# Fitting a helical minibinder to an Rrf2 family regulator

How can a small protein cover an oily surface while accommodating the charges around it? That is the problem posed by this site on an Rrf2 family transcriptional regulator from an Omnitrophica bacterium, where methionine, leucine and isoleucine lie beside lysine, arginine and acidic side chains. The binder, 77 residues long, meets it with two helices.

Target sequence: MRLSKKGEYAIKALLELALNQKNGINTTLITNIAEQENIPQRYLEHILLSFKNSGMLISKRGVGGGYTLNKLPRNISLGDIIRVADGPLSPLSYRDPKDDEELEGISEGLRGIMKEVGNAMKKIVDNISLEDMVKRTLDLIEQKKNVPNYVI

Starting binder: DEREEIKQEIRMLLEILKLAAGNGSAHDKEMKRDVLRAARLMKFFAKEHGDVPKDVLSELNYLLKELEKEMKEDEKQ

Predicted starting complex, target first:
Amino acid sequence: MRLSKKGEYAIKALLELALNQKNGINTTLITNIAEQENIPQRYLEHILLSFKNSGMLISKRGVGGGYTLNKLPRNISLGDIIRVADGPLSPLSYRDPKDDEELEGISEGLRGIMKEVGNAMKKIVDNISLEDMVKRTLDLIEQKKNVPNYVI
Amino acid sequence: DEREEIKQEIRMLLEILKLAAGNGSAHDKEMKRDVLRAARLMKFFAKEHGDVPKDVLSELNYLLKELEKEMKEDEKQ
């Protein structure tokens, strides 16, 4: 499993879309996402196109332009987002098993542990929805508003 | 280069664990256990491999402490 800068920005962008949708704003301009999340606009355009091509987003043309979620946030997992942005969730997905024949004992054990880590991570990210992330974000925002002025 | 790829992979996995820990619900004890298990496995890997950045180890240790604290507080319920 790999999470690049592309994956990080993708998570931020889709979270912004879902937060806006919860506030009744179903279509979000690319420029608003780029400004809000501090993402270079051309890079964000490439990211969002990938998600449109995956079926997760639809683009809106005409006045306002932008992107809309094409699935309910509860039906988009964190794992789905990562796979579109960065590819397969296995740490060994890009490694040829034949390369392991040169790494007797020592690397075989460590690769086994990394495989277990990858499997655990896949279970985790496939069970966190974009809706869960929205709820967590809103809870954190509310906690900041309720902190007394004299609490550091 | 293989060592650099492993370091980058471990960093990325750490970031995902931090996201999962921050986005888990209070009702999802199984999710917290899964994150704790993954973090423990990554720490074990880091100790055995020995070529893991010190900042990654520090963040793993911090994440583990916070998760273990949360699990103990949940058990008091």
């Amino acid at each position: 499993m790999r999470l690049s800068k592309k994956g990080e920005y993708a998570i931020k962008a889709l979270l912004e879309l879902a937060l806006n949708q919860k506030n009744g704003i179903n279509t979000t301009l690319i420029t608003n996402i780029a400004e809000q999340e501090n993402i270079p606009q051309r890079y964000l355009e490439h990211i969002l196109l990938s998600f449109k091509n995956s079926g997760m987003l639809i683009s809106k043309r005409g006045v306002g332009g932008g992107y809309t979620l094409n699935k309910l946030p509860r039906n988009i997992s964190l794992g789905d987002i990562i796979r579109v942005a960065d590819g397969p969730l296995s740490p060994l997905s890009y490694r040829d098993p034949k390369d392991d024949e040169e790494l007797e004992g020592i690397s075989e054990g460590l690769r086994g542990i990394m495989k277990e880590v990858g499997n655990a991570m896949k279970k985790i990210v496939d069970n966190i929805s974009l809706e869960d992330m929205v709820k967590r974000t809103l809870d954190l925002i509310e906690q900041k508003k309720n902190v007394p002025n004299y609490v550091i | 280069d293989e060592r650099e790829e492993i370091k980058q992979e471990i960093r990325m996995l750490l970031e995902i664990l931090k996201l999962a820990a921050g986005n888990g619900s209070a009702h999802d004890k199984e999710m917290k256990r899964d994150v704790l298990r993954a973090a423990r496995l990554m720490k074990f890997f880091a100790k055995e491999h020995g070529d893991v950045p010190k900042d990654v180890l520090s963040e793993l240790n911090y994440l583990l402490k916070e998760l273990e604290k949360e699990m103990k507080e949940d058990e008091k319920q």

All structures and changes in binding here come from calculation, not from experiment. Each variant is built on and compared with the reference, the best design up to that point. Mutations are always in the binder.

## The two binding helices

What happens when E9W, L17Q and M31F are combined? In helix 1, Glu9 rests against the target's Pro91 and Leu17 against its Met121. In helix 2, Met31 lies on the target's Ile124, Asn127 and Ile128.

Prediction: The combination is strongly deleterious, and the starting design remains the reference. The calculation cannot place the variant reliably, so its contacts are unknown. Added bulk or a polar amide beside Met121 could be responsible, but the effects cannot be separated.

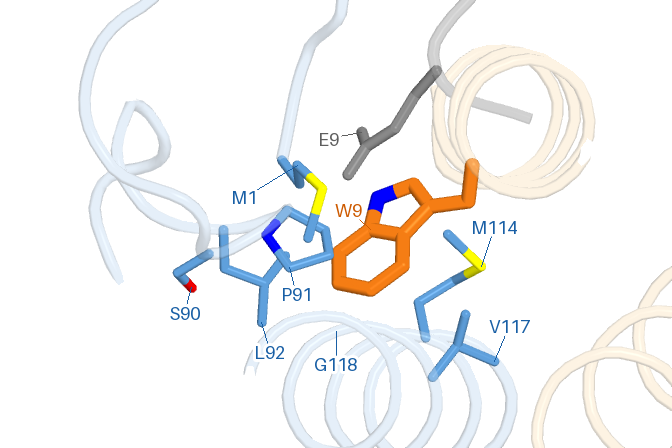
E9W, with the variant laid onto the earlier pose near the target's Pro91, Leu92 and Met114; in all close-ups the old side chain is gray, the new one orange and the target's residues blue. Here and below, any dashes link polar atoms that lie close in one sampled model; the text goes by what most predictions agree on, which may be fewer bonds.

What does N23I do? Asn23, in helix 1, contacts the target's Met133 and Arg136.

Prediction: Affinity rises, and this variant becomes the reference. The binder settles into a different position, with Ile23 against the target's Ile128 and Asp132. Binder Met12 loses touch with target Arg2, and binder Met31 and Val35 with target Ile124. A branched hydrocarbon probably suits Ile128 better than an amide does, although the repositioning may also contribute.

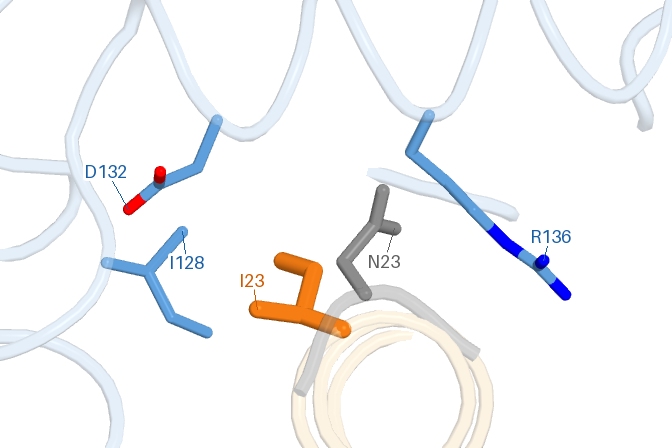
N23I beside the target's Ile128, Asp132 and Arg136, with the old binder laid onto the new pose.

How does F44I fare, given that Phe44 in helix 2 leans on the target's Ile113?

Prediction: The mutation is neutral and is not kept. Ile44 reaches the same partner, which suggests that this contact does not require an aromatic ring.

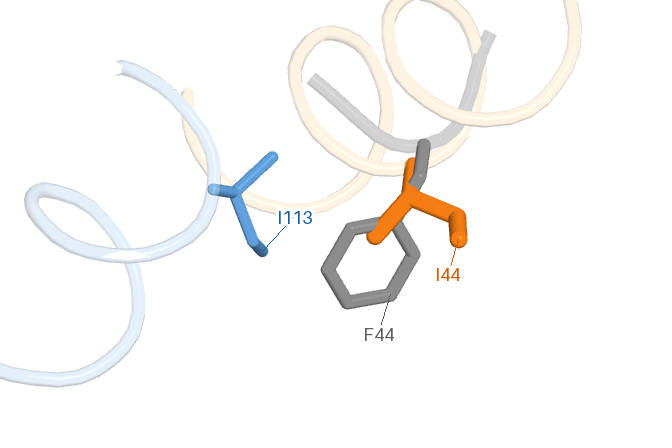
F44I next to the target's Ile113.

## Helix 1 and the two ends of the target chain

What follows from E9M with M12A? In the reference, Glu9 touches the target's Leu92, and Met12 its Leu3 and Glu8.

Prediction: Binding is essentially unchanged, so the reference stands. Met9 meets the target's Met1 and Met114, while Ala12 retains only Leu3. Binder Ile6 gains target Ile106, and binder Leu13 loses target Met1. These gains and losses may cancel.

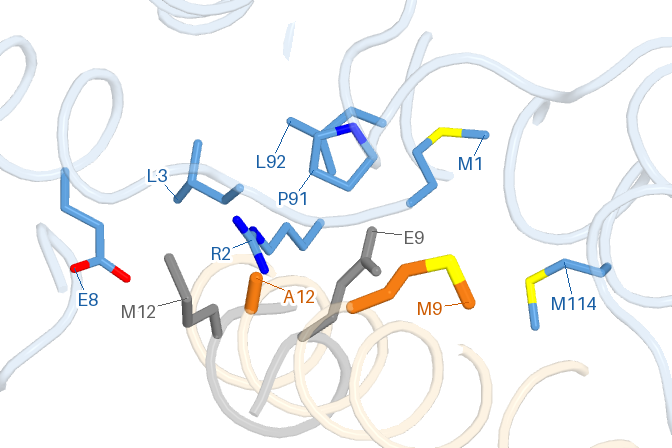
E9M and M12A among the target's Met1, Leu3, Glu8, Leu92 and Met114.

Does E15I alter binding? Glu15 only grazes Tyr150 and Ile152 at the target's C-terminus.

Prediction: The calculation has no preference, and Glu15 stays. Ile15 makes a firmer contact with Ile152, while binder Leu13 loses target Met1. Chain ends are often mobile, which may limit the value of covering this one.

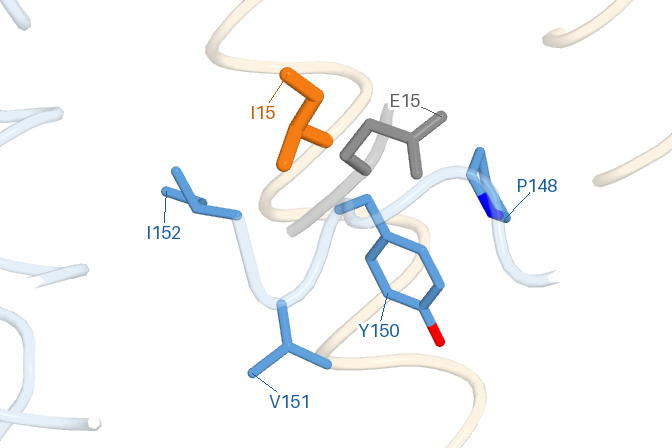
E15I near the target's Tyr150 and Ile152.

What is the effect of L19Y, where Leu19 lies against the target's Arg136?

Prediction: Affinity holds level, and the mutation is set aside. Tyr19 rests on the target's Met133 instead, and binder Val35 regains target Ile124. The larger ring seems to exchange one contact for another of similar worth.

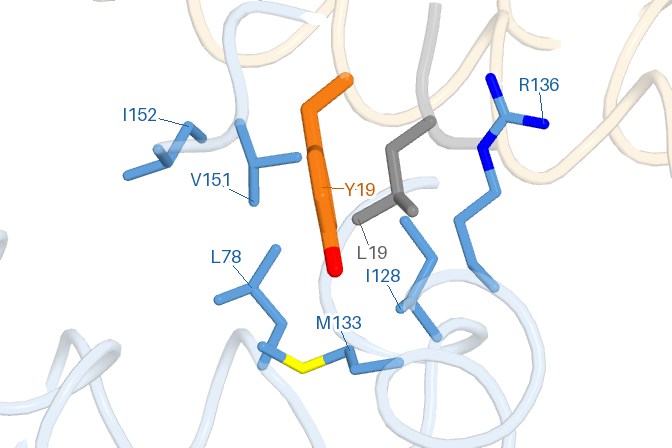
L19Y with the target's Met133 and Arg136.

How do E2R, L13I and A20L act together? Glu2 has no consistent partner, Leu13 sits among the target's Met1, Leu92 and Met121, and Ala20 brushes its Ile124 and Ile128.

Prediction: They greatly impair binding and are discarded. No trustworthy arrangement of the complex emerges. Leucine may overfill the space at position 20, but the charge reversal or the branching close to the backbone at position 13 could also matter.

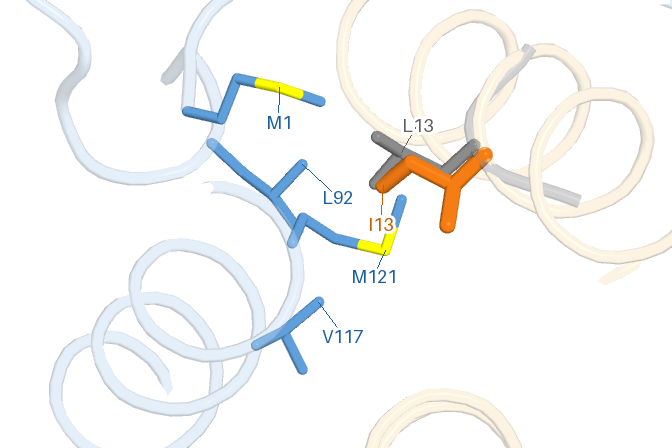
L13I near the target's Met1, Leu92 and Met121, with the variant laid onto the earlier pose.

## Helix 2 and its neighbors

What comes of E30D, A38M and L41R? Glu30 forms a salt bridge with the target's Lys123, Ala38 lightly touches its Ala120, Met121 and Ile124, and Leu41 lies against its Glu116 and Val117.

Prediction: Affinity falls steeply, and the reference is retained. The shorter Asp30 loses the salt bridge. Met38 presses against the target's Val117, Ala120, Met121 and Ile124, while Arg41 pairs with Glu116 but gives up Val117. Crowding at position 38 or either lost contact might outweigh the additions, so new contacts alone are a poor guide.

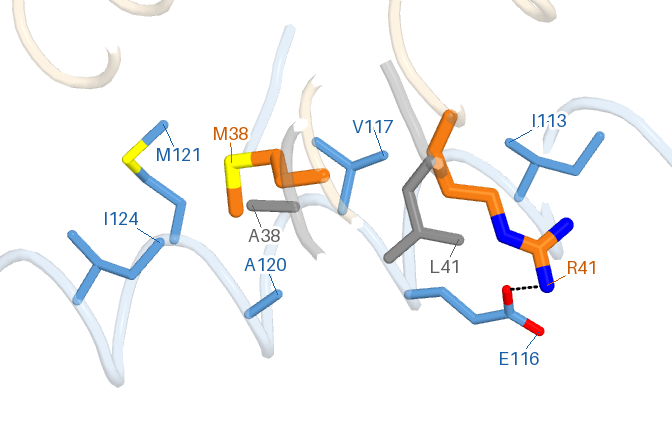
L41R and A38M facing the target's Glu116, Val117, Ala120, Met121 and Ile124.

What about E9W with M31Q and F45Y? Glu9 contacts the target's Leu92, Met31 its Asn127 and Ile128, and Phe45 its Leu110, Ile113 and Met114.

Prediction: This variant is disfavored and is dropped. The binder moves, putting Trp9 on the target's Leu89, Ser90 and Pro91. Gln31 hydrogen-bonds to the backbone of Asn127 but leaves Ile128, and Tyr45 keeps the old ring's partners. Among other changes, binder Glu5 gains a hydrogen bond to target Ser93. Polar groups on these oily patches may be costly, and both variants with Trp9 fare poorly, but no single mutation is isolated.

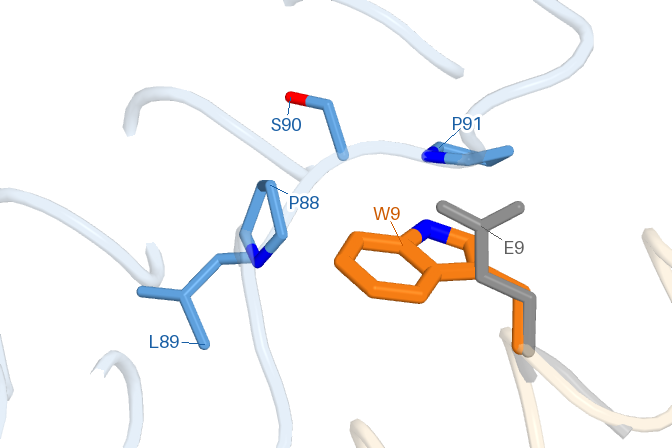
E9W by the target's Leu89, Ser90 and Pro91, with the old binder laid onto the new pose.

## Along the length of helix 1

What results from E2A, M12T and E15A? Glu2 lacks a regular partner, Met12 touches the target's Leu3 and Glu8, and Glu15 skims its Tyr150 and Ile152.

Prediction: The set is neutral and is not adopted. Thr12 keeps Leu3, Ala2 and Ala15 make only glancing contact with the target's Glu102 and Ile152 respectively, and binder Glu5 forms a salt bridge with target Arg2. Long side chains appear dispensable at the mutated positions.

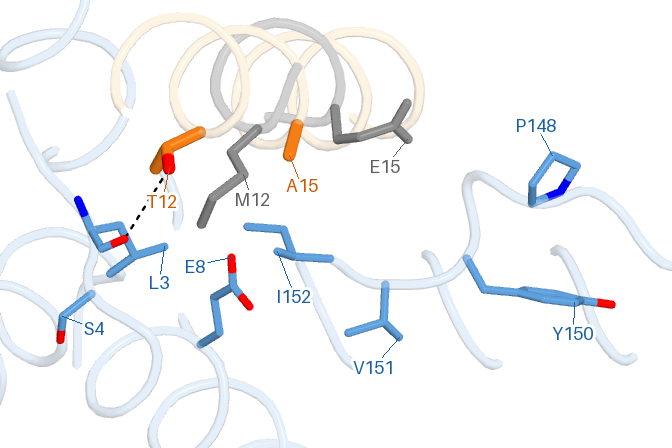
M12T and E15A near the target's Leu3, Glu8, Tyr150 and Ile152.

How does the calculation treat E9Q with L13E? Glu9 sits against the target's Leu92, and Leu13 against its Met1, Leu92 and Met121.

Prediction: The pair is beneficial and joins N23I in a new reference. Gln9 and Glu13 both hydrogen-bond to the backbone of the target's Met1. Gln9 also contacts Met1 and Leu92, and Glu13 stays against Met121. Their polar tips probably satisfy exposed backbone groups while their carbon stems cover nonpolar surface, though the credit cannot be divided between them.

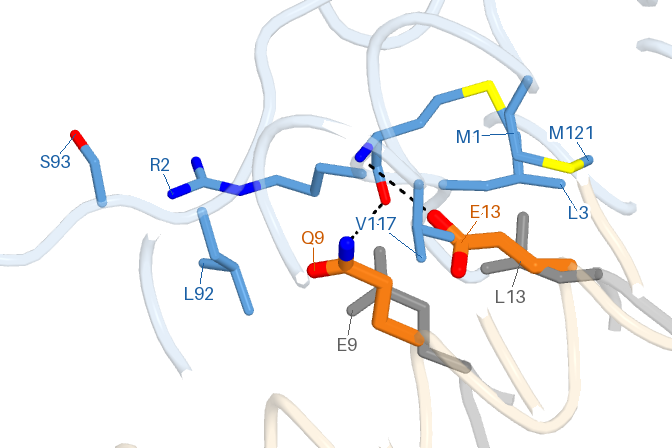
E9Q and L13E around the target's Met1, Leu92 and Met121.

What do I10L, M12T and L19Y do together? Ile10 has no lasting contact with the target, Met12 touches its Leu3, and Leu19 now touches its Met133 and Arg136.

Prediction: They improve binding, and all are carried into the reference. Leu10 remains off the target, and Thr12 and Tyr19 keep their predecessors' partners. Binder Ile16 loses target Val125, and binder Ile23 loses target Asp132. The contacts do not explain the gain. M12T and L19Y each appear in an earlier neutral variant, but the different background prevents crediting I10L alone.

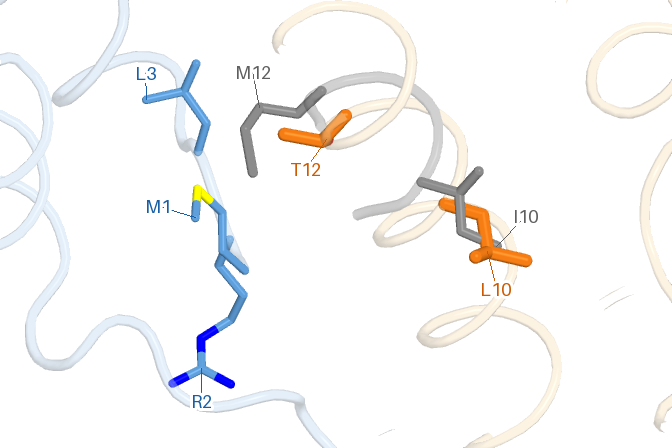
M12T and I10L, shown with the target's Met1, Arg2 and Leu3.

Where do L17I and Y19E lead? Leu17 rests on the target's Met121, and Tyr19 on its Met133 and Arg136.

Prediction: Affinity falls, so neither is kept. Ile17 still meets Met121, whereas Glu19 leaves Met133 and scarcely reaches Arg136, forming no salt bridge despite its opposite charge. Binder Ile23 and Leu41 gain target Asp132 and Val117 respectively. Lost nonpolar cover at position 19 is a plausible cause, although Ile17 may contribute.

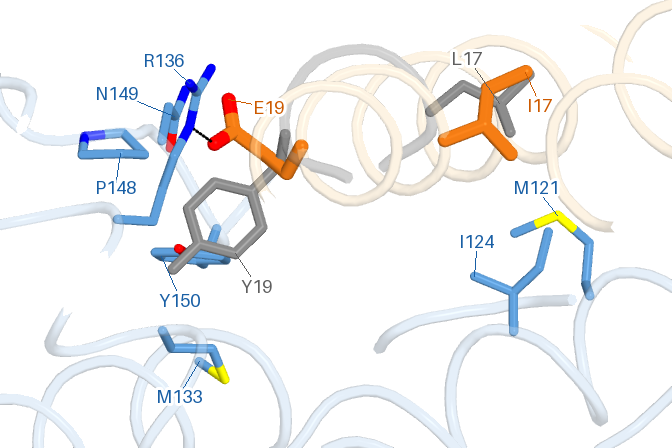
Y19E and L17I with the target's Met121, Met133 and Arg136.

## The ends of helix 1

Do E2A and I6L change anything? Glu2 lies at the fringe of the target's Glu101 and Glu104, and Ile6 contacts its Ile106.

Prediction: The pair is neutral, leaving the reference in place. Ala2 settles against Glu101, while Leu6 only brushes the target's Ile106 and Met114. Binder His49 gains target Leu110, and binder Phe45 loses target Ile113. Less charge repulsion may be offset by a looser fit.

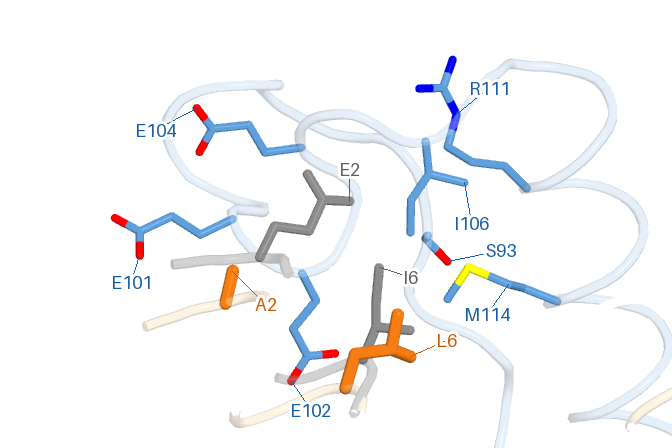
E2A and I6L near the target's Glu101, Glu104, Ile106 and Met114.

What does G24N do, at a position with no persistent target contact?

Prediction: It is neither favored nor disfavored, and Gly24 stays. Asn24 also finds no partner, which probably explains the result, although binder Leu41 picks up target Val117.

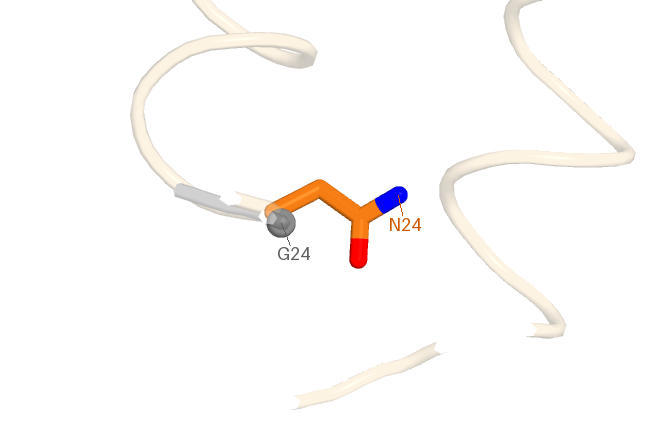
G24N, with no target residue close enough to be drawn.

And what of E2A alone, at the glutamate that skirts the target's Glu101 and Glu104?

Prediction: Affinity stays about the same, and the reference is unchanged. Ala2 has no stable contact, and binder His49 again gains target Leu110. Any repulsion between these glutamates seems to matter little.

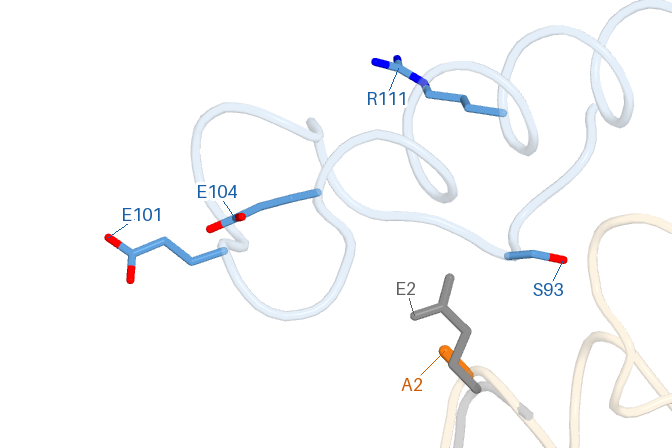
E2A near the target's Glu101 and Glu104.

## What the target asks of a binder

The best design carries E9Q, I10L, M12T, L13E, L19Y and N23I. It is predicted to bind far better than the starting design, and its interface is modelled with confidence.

Final binder: DEREEIKQQLRTELEILKYAAGIGSAHDKEMKRDVLRAARLMKFFAKEHGDVPKDVLSELNYLLKELEKEMKEDEKQ

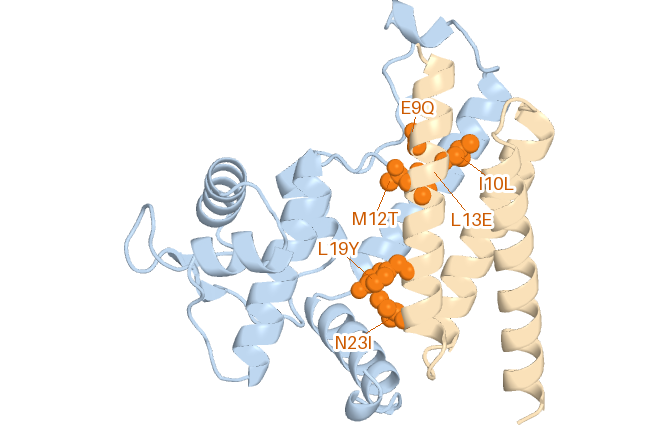
The whole final complex, with the target pale blue, the binder pale orange and the side chains that differ from the start as orange spheres.

On helix 1, the predictions favor a nonpolar side chain at position 23, where isoleucine by the target's Ile128 is the only mutation to help on its own. They also favor Gln9 and Glu13 together beside the target's Met1, with Glu13 keeping its backbone hydrogen bond in the final model. Binder Ile16 and Leu17 cover target Met121. Leucine or tyrosine suits position 19, by the target's Met133 and Arg136, and a small residue is enough at position 12, by its Leu3.

On helix 2, the favored designs keep Met31 on the target's Ile128, Leu41 by its Glu116, and Asp34 paired with its Lys123. Binder Phe44 and Phe45 cover the patch formed by the target's Leu110, Ile113 and Met114, with isoleucine acceptable at position 44.

The mutations tried at binder positions 2, 15 and 24 bring no predicted gain. The calculations argue against variants with tryptophan at position 9, larger side chains at 20 or 38, or added polarity at 17, 19, 31, 41 or 45, though each of these warnings rests on combined mutations.